# Tuning a nanobody against 6-phosphogluconolactonase

The target is 6-phosphogluconolactonase from Pseudomonadota, possibly a single domain of it: DVYKRQVSGGRSPVAFLEALSEEPLDWSRITLSLADERWVPESHADSNAGLVRRHLLRGEAAKARFIGLYQPAASLEEAAELADHHLHELPLPIDVLVLGMGDDGHTASLFPNSPGLDLAMDPQGTRRCLPMWAPSVPHQRLTLPRAVLAAAKVQLLAIQGQSKLATLNTALAVEDERRMPVRAFLRAPLTIHWYP

The starting binder is a nanobody: QVQLVESGGGSVQAGGSLRLSCAASGSTDGIKMRGWYRQAPGKQRELVAAILRPGVLIYADFVKGRFTISRDNAKNTVYLQMNSLKPEDTAVYYCKAGVKPSRSDIKLEEYWGQGTQVTVSS

The two are predicted to dock like this:
């Protein structure tokens, strides 16, 4: 029984990651990966992989296999090609996916108005990792595309605060997924956990 | 345009259960979400649970598996089954519907019921 989880960075995820690390799971059977990453080394403060290693891969949870997205390269596009090849080690479909959401309706690094968004949102895409450009620093991102994420067997969306409820309100009204990429995931099977 | 009527509130001792109902009537074709919120004295109204689409549910973290939202399409009614009730669940519970205006893709319009009191005693 292999479990694959996707986690995103930030302050709310730290508490989640630490609580998860204490669960009595058979961690040696679990493979962890990321839904997206900042294109920075793991030692960088903005690294999602760094966050996972510091707060999740502790104690018994350290026995889990971790497959990150970061690849050193001459360009983001080359890094994404290398990550795409490396992710063939990640068994698909993902068993459990945990997503966050931004106020602009992005999830993972599927940002509205990003130059890479059309390719990343293609439901028939064959890539496992693509470059993406965020409106905020660090601008260069690596993301699992919609085709990989949306195929996950169990899908969870964790969000906090009243502003995220307003974003969901907009996402339910907007019909164009490119304007609110989270909308591609607002269908069965999805459970949303809201934190005040 | 949309009218929401809650029922099922009342008083119960800690550990008990209640089932809230919210019947919708009027122009219901545009409803895109149905949910339950609550407001205790001196606190802001907060989400408890909602159905955003068939099979897409949202729960507040404080629910911790104790409450279940469900829908009966034939009756245009949404339910909140509340189990293992605690004194901190004491509040007025409000039913909400989010309705998409025909020409807008900015946000849903909100409609609210009158509220039903839930009181959980120690």
């Amino acid at each position: 029984d292999v479990y694959k989880r996707q986690v995103s960075g930030g302050r709310s995820p730290v508490a989640f990651l630490e609580a998860l690390s204490e669960e009595p799971l058979d961690w040696s059977r679990i493979t962890l990966s990321l839904a997206d990453e900042r294109w920075v080394p793991e030692s960088h403060a903005d690294s999602n992989a760094g966050l996972v290693r510091r707060h999740l891969l502790r104690g018994e949870a350290a026995k889990a296999r971790f497959i990150g997205l970061y690849q050193p390269a001459a360009s983001l596009e080359e890094a994404a090609e290398l990550a795409d090849h490396h992710l063939h080690e990640l068994p698909l479909p993902i068993d459990v996916l945990v997503l966050g959401m931004g106020d602009d309706g992005h999830t993972a690094s599927l940002f509205p108005n990003s130059p890479g968004l059309d390719l990343a949102m293609d439901p028939q895409g064959t890539r496992r990792c693509l470059p993406m450009w965020a409106p905020s620093v660090p601008h260069q991102r690596l993301t699992l595309p919609r085709a990989v994420l949306a195929a996950a067997k169990v899908q969870l969306l964790a969000i906090q605060g009243q502003s995220k409820l307003a974003t969901l309100n907009t996402a339910l009204a907007v019909e164009d997924e490119r304007r609110m990429p989270v909308r591609a995931f607002l269908r069965a099977p999805l459970t949303i956990h809201w934190y005040p | 345009q949309v009218q929401l009527v809650e029922s099922g509130g009342g008083s119960v001792q800690a550990g008990g259960s209640l089932r809230l109902s919210c019947a919708a009537s009027g122009s219901t074709d545009g409803i895109k979400m149905r949910g339950w919120y609550r407001q205790a004295p001196g606190k802001q109204r907060e989400l408890v649970a909602a159905i955003l689409r068939p099979g897409v549910l949202i729960y507040a973290d404080f629910v911790k598996g104790r409450f279940t939202i469900s829908r009966d399409n034939a009756k245009n009614t949404v339910y909140l089954q509340m189990n293992s009730l605690k004194p901190e669940d004491t509040a007025v519970y409000y039913c909400k519907a989010g309705v998409k205006p025909s020409r807008s893709d900015i946000k849903l319009e909100e409609y609210w019921g009158q509220g039903t009191q839930v009181t959980v005693s120690s």

In the starting design, the binder's CDR2 loop and adjoining framework pair, backbone to backbone, with a target strand containing Ile192 and Trp194. Beside that strand lies a hydrophobic patch formed by target Leu165, Leu172 and Leu186. CDR3 reaches along the target helix bearing Asn169 and Ala173 toward the target's Glu175 and Arg179.

Residues are numbered sequentially along each chain, and all mutations are in the binder. Every structure and outcome here comes from computation, and none has been measured.

## CDR2 and CDR3

Candidate 1 carries L52K, L57Q and K100R. Binder Leu52 rests on target Leu172, Leu57 pairs with the backbone of target Ile192, and Lys100 forms a salt bridge with target Glu175. Is it predicted to bind better than, worse than or the same as the running best, the starting design?

Result: Far worse. The modelled binder shifts to another pose, with Lys52 against target Pro72, Arg100 hydrogen-bonded to target Tyr70, and Gln57 lacking a stable partner. A charge on the hydrophobic patch may be responsible, though no mutation is isolated.

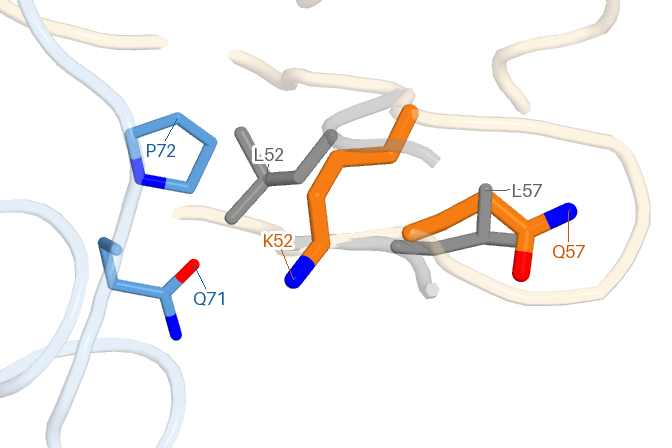
L52K and L57Q near target Gln71 and Pro72, with the old binder laid onto the new pose, old side chains gray, new ones orange and target residues blue. In every panel, a dashed line is a polar contact in that particular model; the text follows the consensus of the predictions, so the two can differ.

Candidate 2 carries I58L and I106E. Binder Ile58 touches target Ile192 and Trp194, while Ile106 makes a backbone hydrogen bond to target Thr170. Would it be expected to bind any differently from the running best?

Result: Yes, more strongly in the prediction, and both mutations enter the running best. Leu58 still touches target Ile192 and Glu106 keeps the hydrogen bond, but binder positions 58 and 46 lose contact with target Trp194. These contacts do not explain the gain.

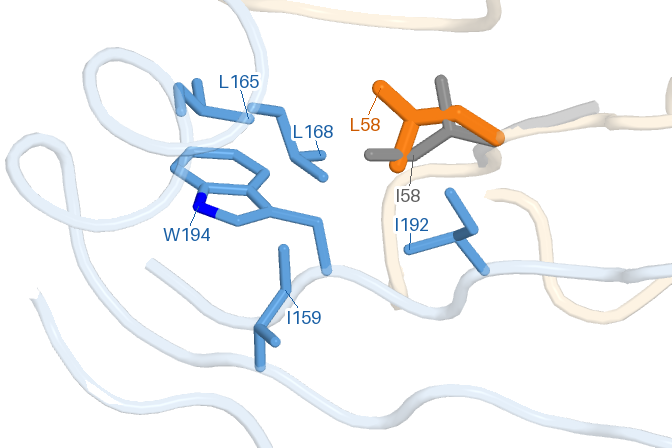
I58L among target Ile159, Leu165, Leu168, Ile192 and Trp194.

Candidate 3 carries K100R and L108I. Binder Lys100 hydrogen-bonds to the backbone of target Ala173 and touches target Glu175, while Leu108 lies against target Asn169, Leu172 and Ala173. Should we expect a downgrade from the running best?

Result: Yes, a large predicted downgrade. Neither new residue holds a contact, and binder Asp105 loses its salt bridge to target Arg179. Isoleucine branches closer to the backbone than leucine and may fit the helix poorly, but the arginine could also contribute.

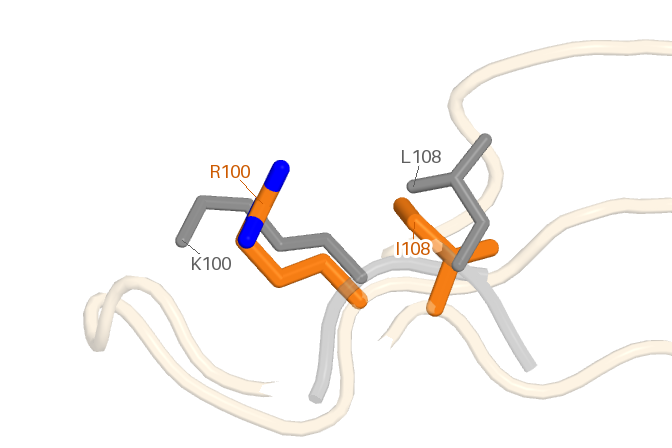
L108I and K100R, with the old binder laid onto the new pose and no target residue near enough to draw.

## The hydrophobic patch and its rim

Candidate 4 carries V56L and L57Q. Binder Val56 nestles among target Leu186, Arg187, Leu190 and Ile192, and Leu57 pairs with the backbone of the last two. Is it predicted to bind more tightly than the running best?

Result: No, much less tightly in the model. Leu56 retains most of the packing, but binder positions 55 and 57 lose their backbone bonds to the target strand. Frayed strand pairing is a plausible cause.

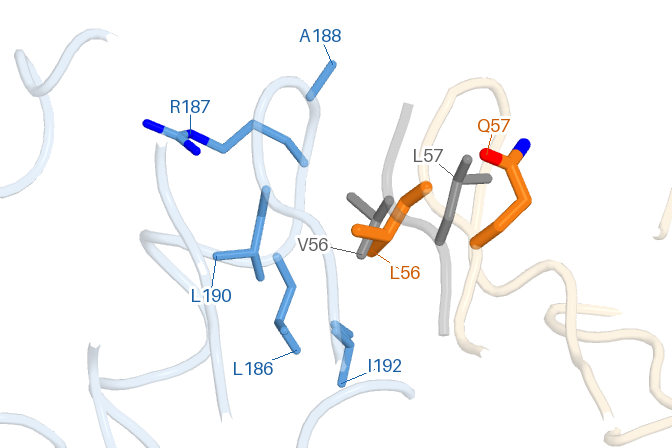
V56L and L57Q beside target Leu186, Arg187, Leu190 and Ile192.

Candidate 5 carries R53L, L57M and D105Y. Binder Arg53 touches target Leu172 and Leu186, hydrogen-bonding to the latter's backbone, but sits near the like charge of target Arg183. Binder Leu57 pairs with the strand, and Asp105 bridges to target Arg179. True or false: predicted binding falls below that of the running best?

Result: False; it is predicted to bind about as well, and the running best stays. Leu53 and Tyr105 only graze the target, while Met57 keeps the pairing with target Ile192. A new salt bridge from binder Lys32 to target Glu175 may offset the losses. Neither Arg53 nor Asp105 appears indispensable.

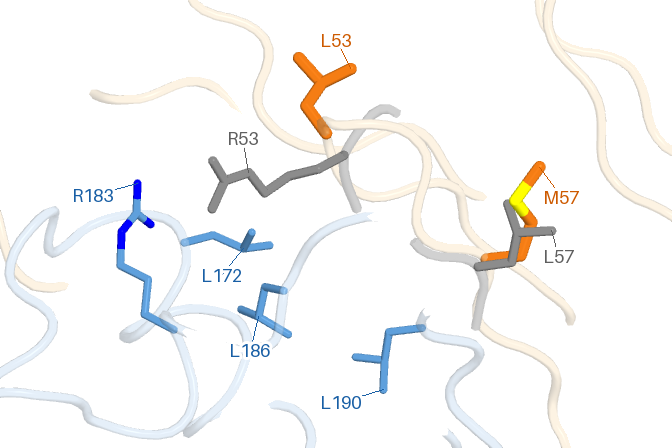
R53L and L57M with target Leu172, Arg183, Leu186 and Leu190.

Candidate 6 carries K32P and P54Y. In the running best, Lys32 of CDR1 just brushes target Leu172, as Pro54 does target Ala188. Is predicted binding better, worse or the same?

Result: Much worse. Pro32 settles on target Leu172 and Tyr54 on target Arg187, while binder Arg53 loses its packing and hydrogen bond. Since Arg53 could be replaced in candidate 5, the cause may instead be a change in loop shape from adding one proline and removing another.

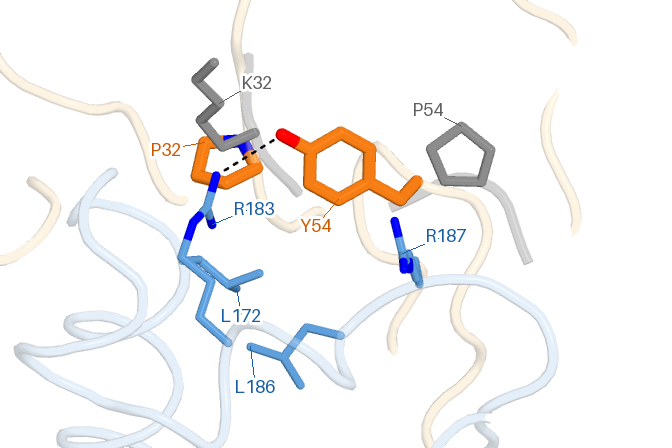
P54Y and K32P with target Leu172, Arg183, Leu186 and Arg187.

Candidate 7 carries V56K and D105S. Binder Val56 sits between target Leu186, Arg187 and the strand, and Asp105 pairs with target Arg179. Would these mutations change predicted binding relative to the running best?

Result: Yes, it is predicted to be far weaker, and no reliable pose emerges. Lysine is the likelier culprit, since it brings a positive charge among hydrophobic side chains and next to an arginine.

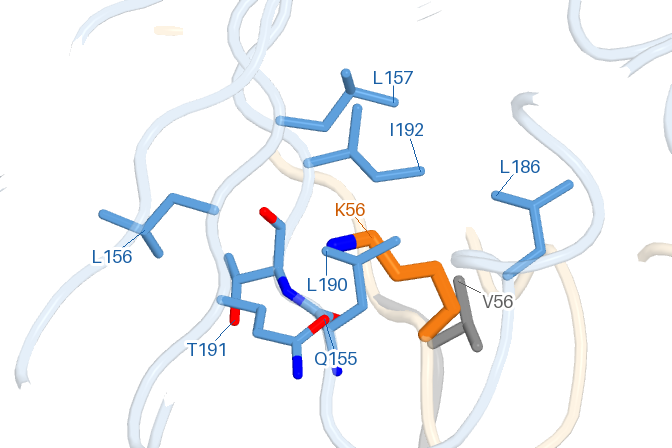
V56K laid onto the earlier design's pose, near target Leu157, Leu186, Leu190 and Ile192.

Candidate 8 carries L52F and L108A. Binder Leu52 contacts target Leu168, Leu172 and Ile192, and Leu108 covers the target helix around Leu172. Does the prediction make this a downgrade from the running best?

Result: Yes, a steep one. Phe52 keeps both target leucines, but Ala108 makes no lasting contact, and binder Met33 and Arg53 come away from target Leu172. Alanine is probably too short to cover the helix, and the phenyl ring may also displace its neighbours.

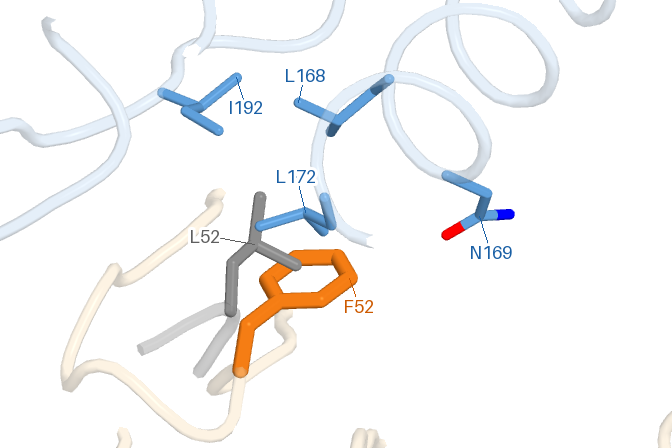
L52F with target Leu168, Asn169, Leu172 and Ile192.

## The paired strands and neighbouring loops

Candidate 9 carries M33Y, L58Y and L108V. Binder Met33 touches target Leu172, Leu58 touches target Ile192, and Leu108 lies along the target helix. Is it expected to bind more tightly than the running best?

Result: No, far less tightly by prediction. The binder cannot be placed with confidence, so there are no contacts to interpret. The two rings may crowd the interface while valine shortens the reach to the helix.

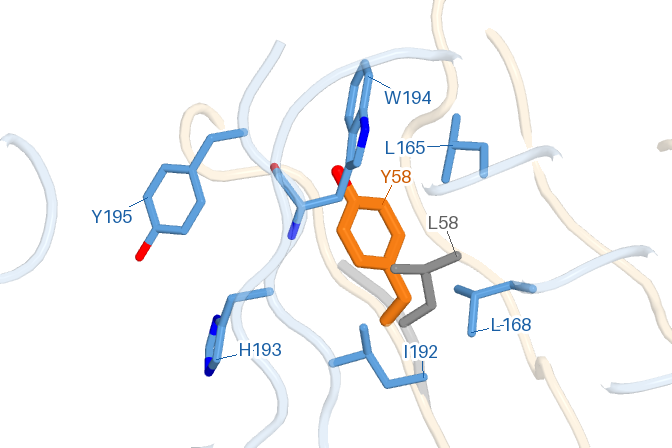
L58Y laid onto the earlier design's pose, near target Leu165, Leu168, Ile192 and Trp194.

Candidate 10 carries V56F, L58M and Y59I. Binder Val56 occupies the patch by target Leu186, Leu58 rests on target Ile192, and Tyr59 pairs with the backbone of target Ile192 and Trp194. True or false: the modelled binder no longer binds as well as the running best?

Result: False; predicted binding is about equal, and the running best is unchanged. Phe56 keeps valine's partners, Met58 also reaches target Leu165 and Leu168, and Ile59 preserves the backbone bonds. Binder Met33 and Arg53, however, lose target Leu172. This stretch seems to accept varied hydrophobic side chains when the pairing survives.

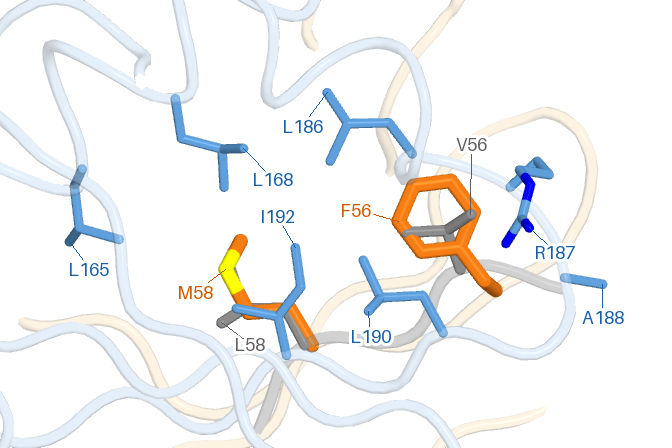
V56F and L58M with target Leu165, Leu168, Leu186, Leu190 and Ile192.

Candidate 11 carries L58Y and D105E. Binder Leu58 meets target Ile192, and Asp105 makes the salt bridge to target Arg179. Is it predicted to be better than, worse than or the same as the running best?

Result: Far worse, with no dependable pose. Glutamate preserves the charge at position 105, so suspicion falls on Tyr58, whose rigid ring may not fit between the target's strand and helix.

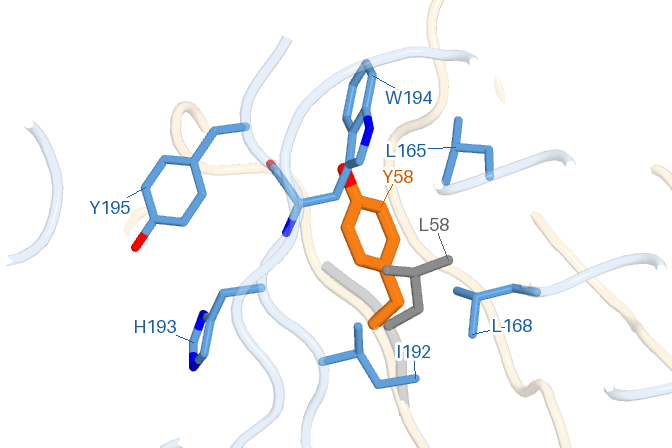
L58Y laid onto the earlier design's pose, beside target Leu165, Leu168 and Ile192 through Tyr195.

Candidate 12 carries L52F, R53K and L58Y. Binder Leu52 and Arg53 both touch target Leu172, and Leu58 leans on target Ile192. Would it be expected to bind any differently from the running best?

Result: Yes, much more weakly in the prediction, and its placement is uncertain. Tyr58 is again a suspect, although Phe52 also appeared in candidate 8 and may share the blame.

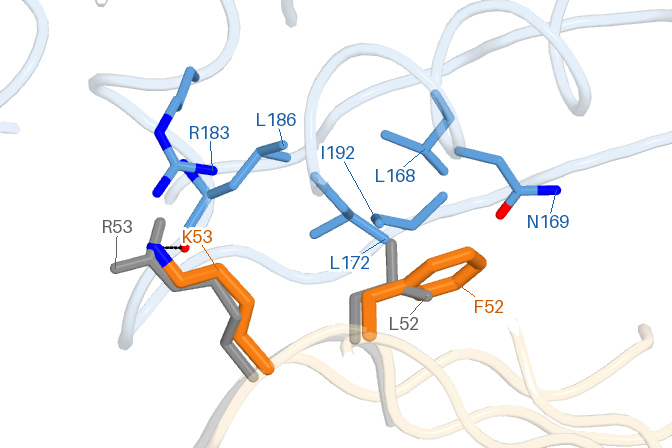
L52F and R53K with target Leu168, Leu172, Arg183, Leu186 and Ile192.

Candidate 13 carries P54M, L57R and L58W. Binder Pro54 skims target Ala188, Leu57 pairs with target Leu190 and Ile192, and Leu58 sits against the latter. Should it count as a predicted downgrade from the running best?

Result: Yes, a severe one, without a trustworthy pose. Tryptophan may overfill the space at position 58, though the lost proline or added charge could also disturb CDR2.

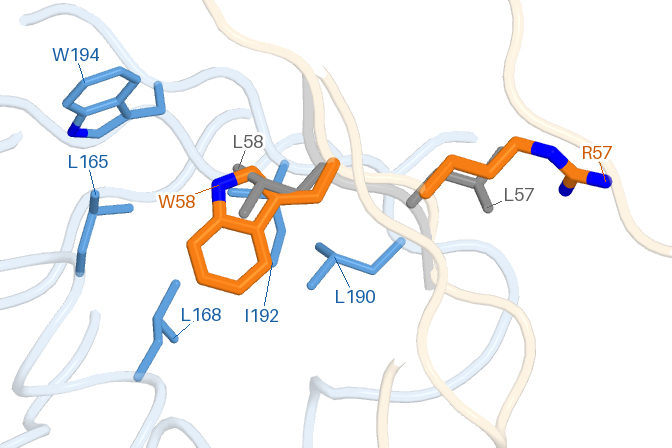
L58W and L57R with target Leu165, Leu168, Leu190, Ile192 and Trp194.

Candidate 14 carries L58W and D105F, replacing the binder leucine on target Ile192 and the aspartate paired with target Arg179. Does the model have it binding more tightly than the running best?

Result: No, predicted binding is far looser, and no convincing pose is found. Candidate 5 tolerated an aromatic residue at position 105, which points toward the bulk of Trp58 as the problem.

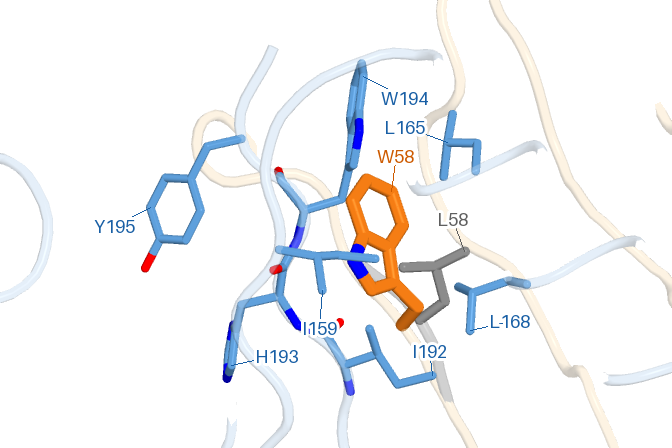
L58W laid onto the earlier design's pose, among target Ile159, Leu165, Leu168, Ile192 and Trp194.

Candidate 15 carries V56A, P101E and D105A. Binder Val56 touches target Leu186, Arg187, Leu190 and Ile192, Pro101 has no consistent partner, and Asp105 bridges to target Arg179. True or false: it is predicted to bind less well than the running best?

Result: False; it is predicted to bind better and becomes the running best. Ala56 keeps most of the packing and gains a backbone hydrogen bond with target Leu186. Glu101 has no stable contact, and Ala105 only brushes target Ala173. Binder Lys32 now bridges to target Glu175, Leu52 reaches target Leu186, and Pro54 meets target Leu172. Binder Arg53 gives up its hydrogen bond and its contact with target Leu172, but escapes the like charge of target Arg183. The smaller alanine may let CDR2 settle closer, though no single mutation can take the credit.

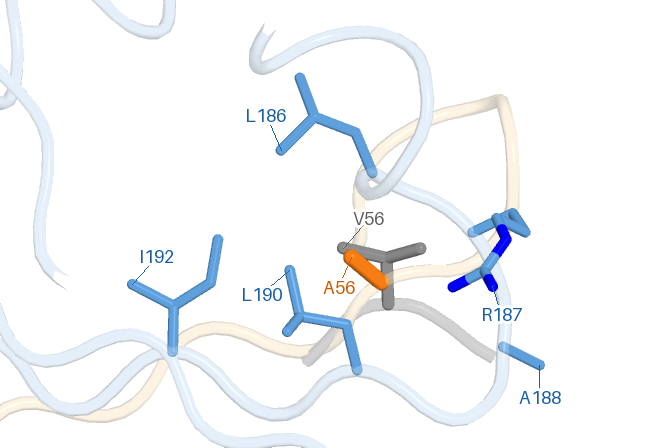
V56A with target Leu186, Arg187, Ala188, Leu190 and Ile192.

## The whole interface

The overall best is candidate 15, which carries V56A, I58L, P101E, D105A and I106E: QVQLVESGGGSVQAGGSLRLSCAASGSTDGIKMRGWYRQAPGKQRELVAAILRPGALLYADFVKGRFTISRDNAKNTVYLQMNSLKPEDTAVYYCKAGVKESRSAEKLEEYWGQGTQVTVSS

It is predicted to bind far better than the starting design, with a confidently modelled interface in which binder Glu106 supplies the salt bridge to target Arg179.

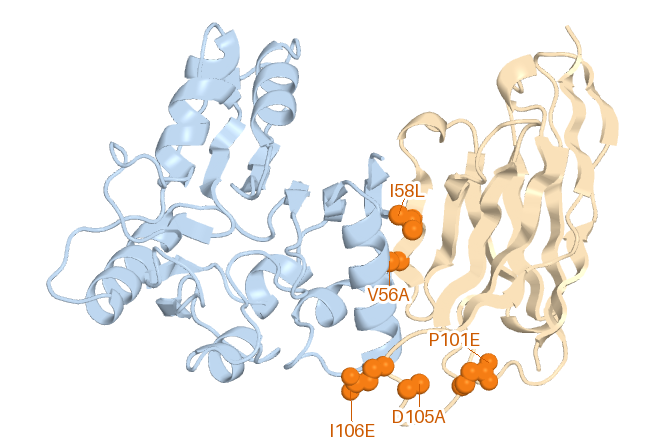
The final complex, with the target pale blue, the binder pale orange and side chains that differ from the start as orange spheres.

The predictions favor a binder whose backbone at positions 57, 59 and 61 pairs with the target strand from Leu190 to Trp194. Along this stretch they prefer nonpolar side chains at positions 56 to 58. The best design has alanine, leucine and leucine there, while phenylalanine at 56 and methionine at 57 or 58 are tolerated in the combinations tried. Binder Leu47 and Ala60 add framework packing against target Trp194.

They also favor hydrophobic cover for target Leu172, provided by binder Met33, Leu52, Pro54 and Leu108. At the rim, complementary charges complete the interface, with binder Lys32 and Lys100 facing target Glu175 and binder Glu106 facing target Arg179. Position 105 need not be acidic.

The clearest thing to avoid is tyrosine or tryptophan at binder position 58, since every candidate carrying either lacks a reliable pose. The predictions also disfavor candidates that replace Leu52, Pro54, Lys100 or Leu108, or that put lysine at 56 or glutamine or arginine at 57. Each of these mutations comes with others, so the preferences at individual positions remain inferences.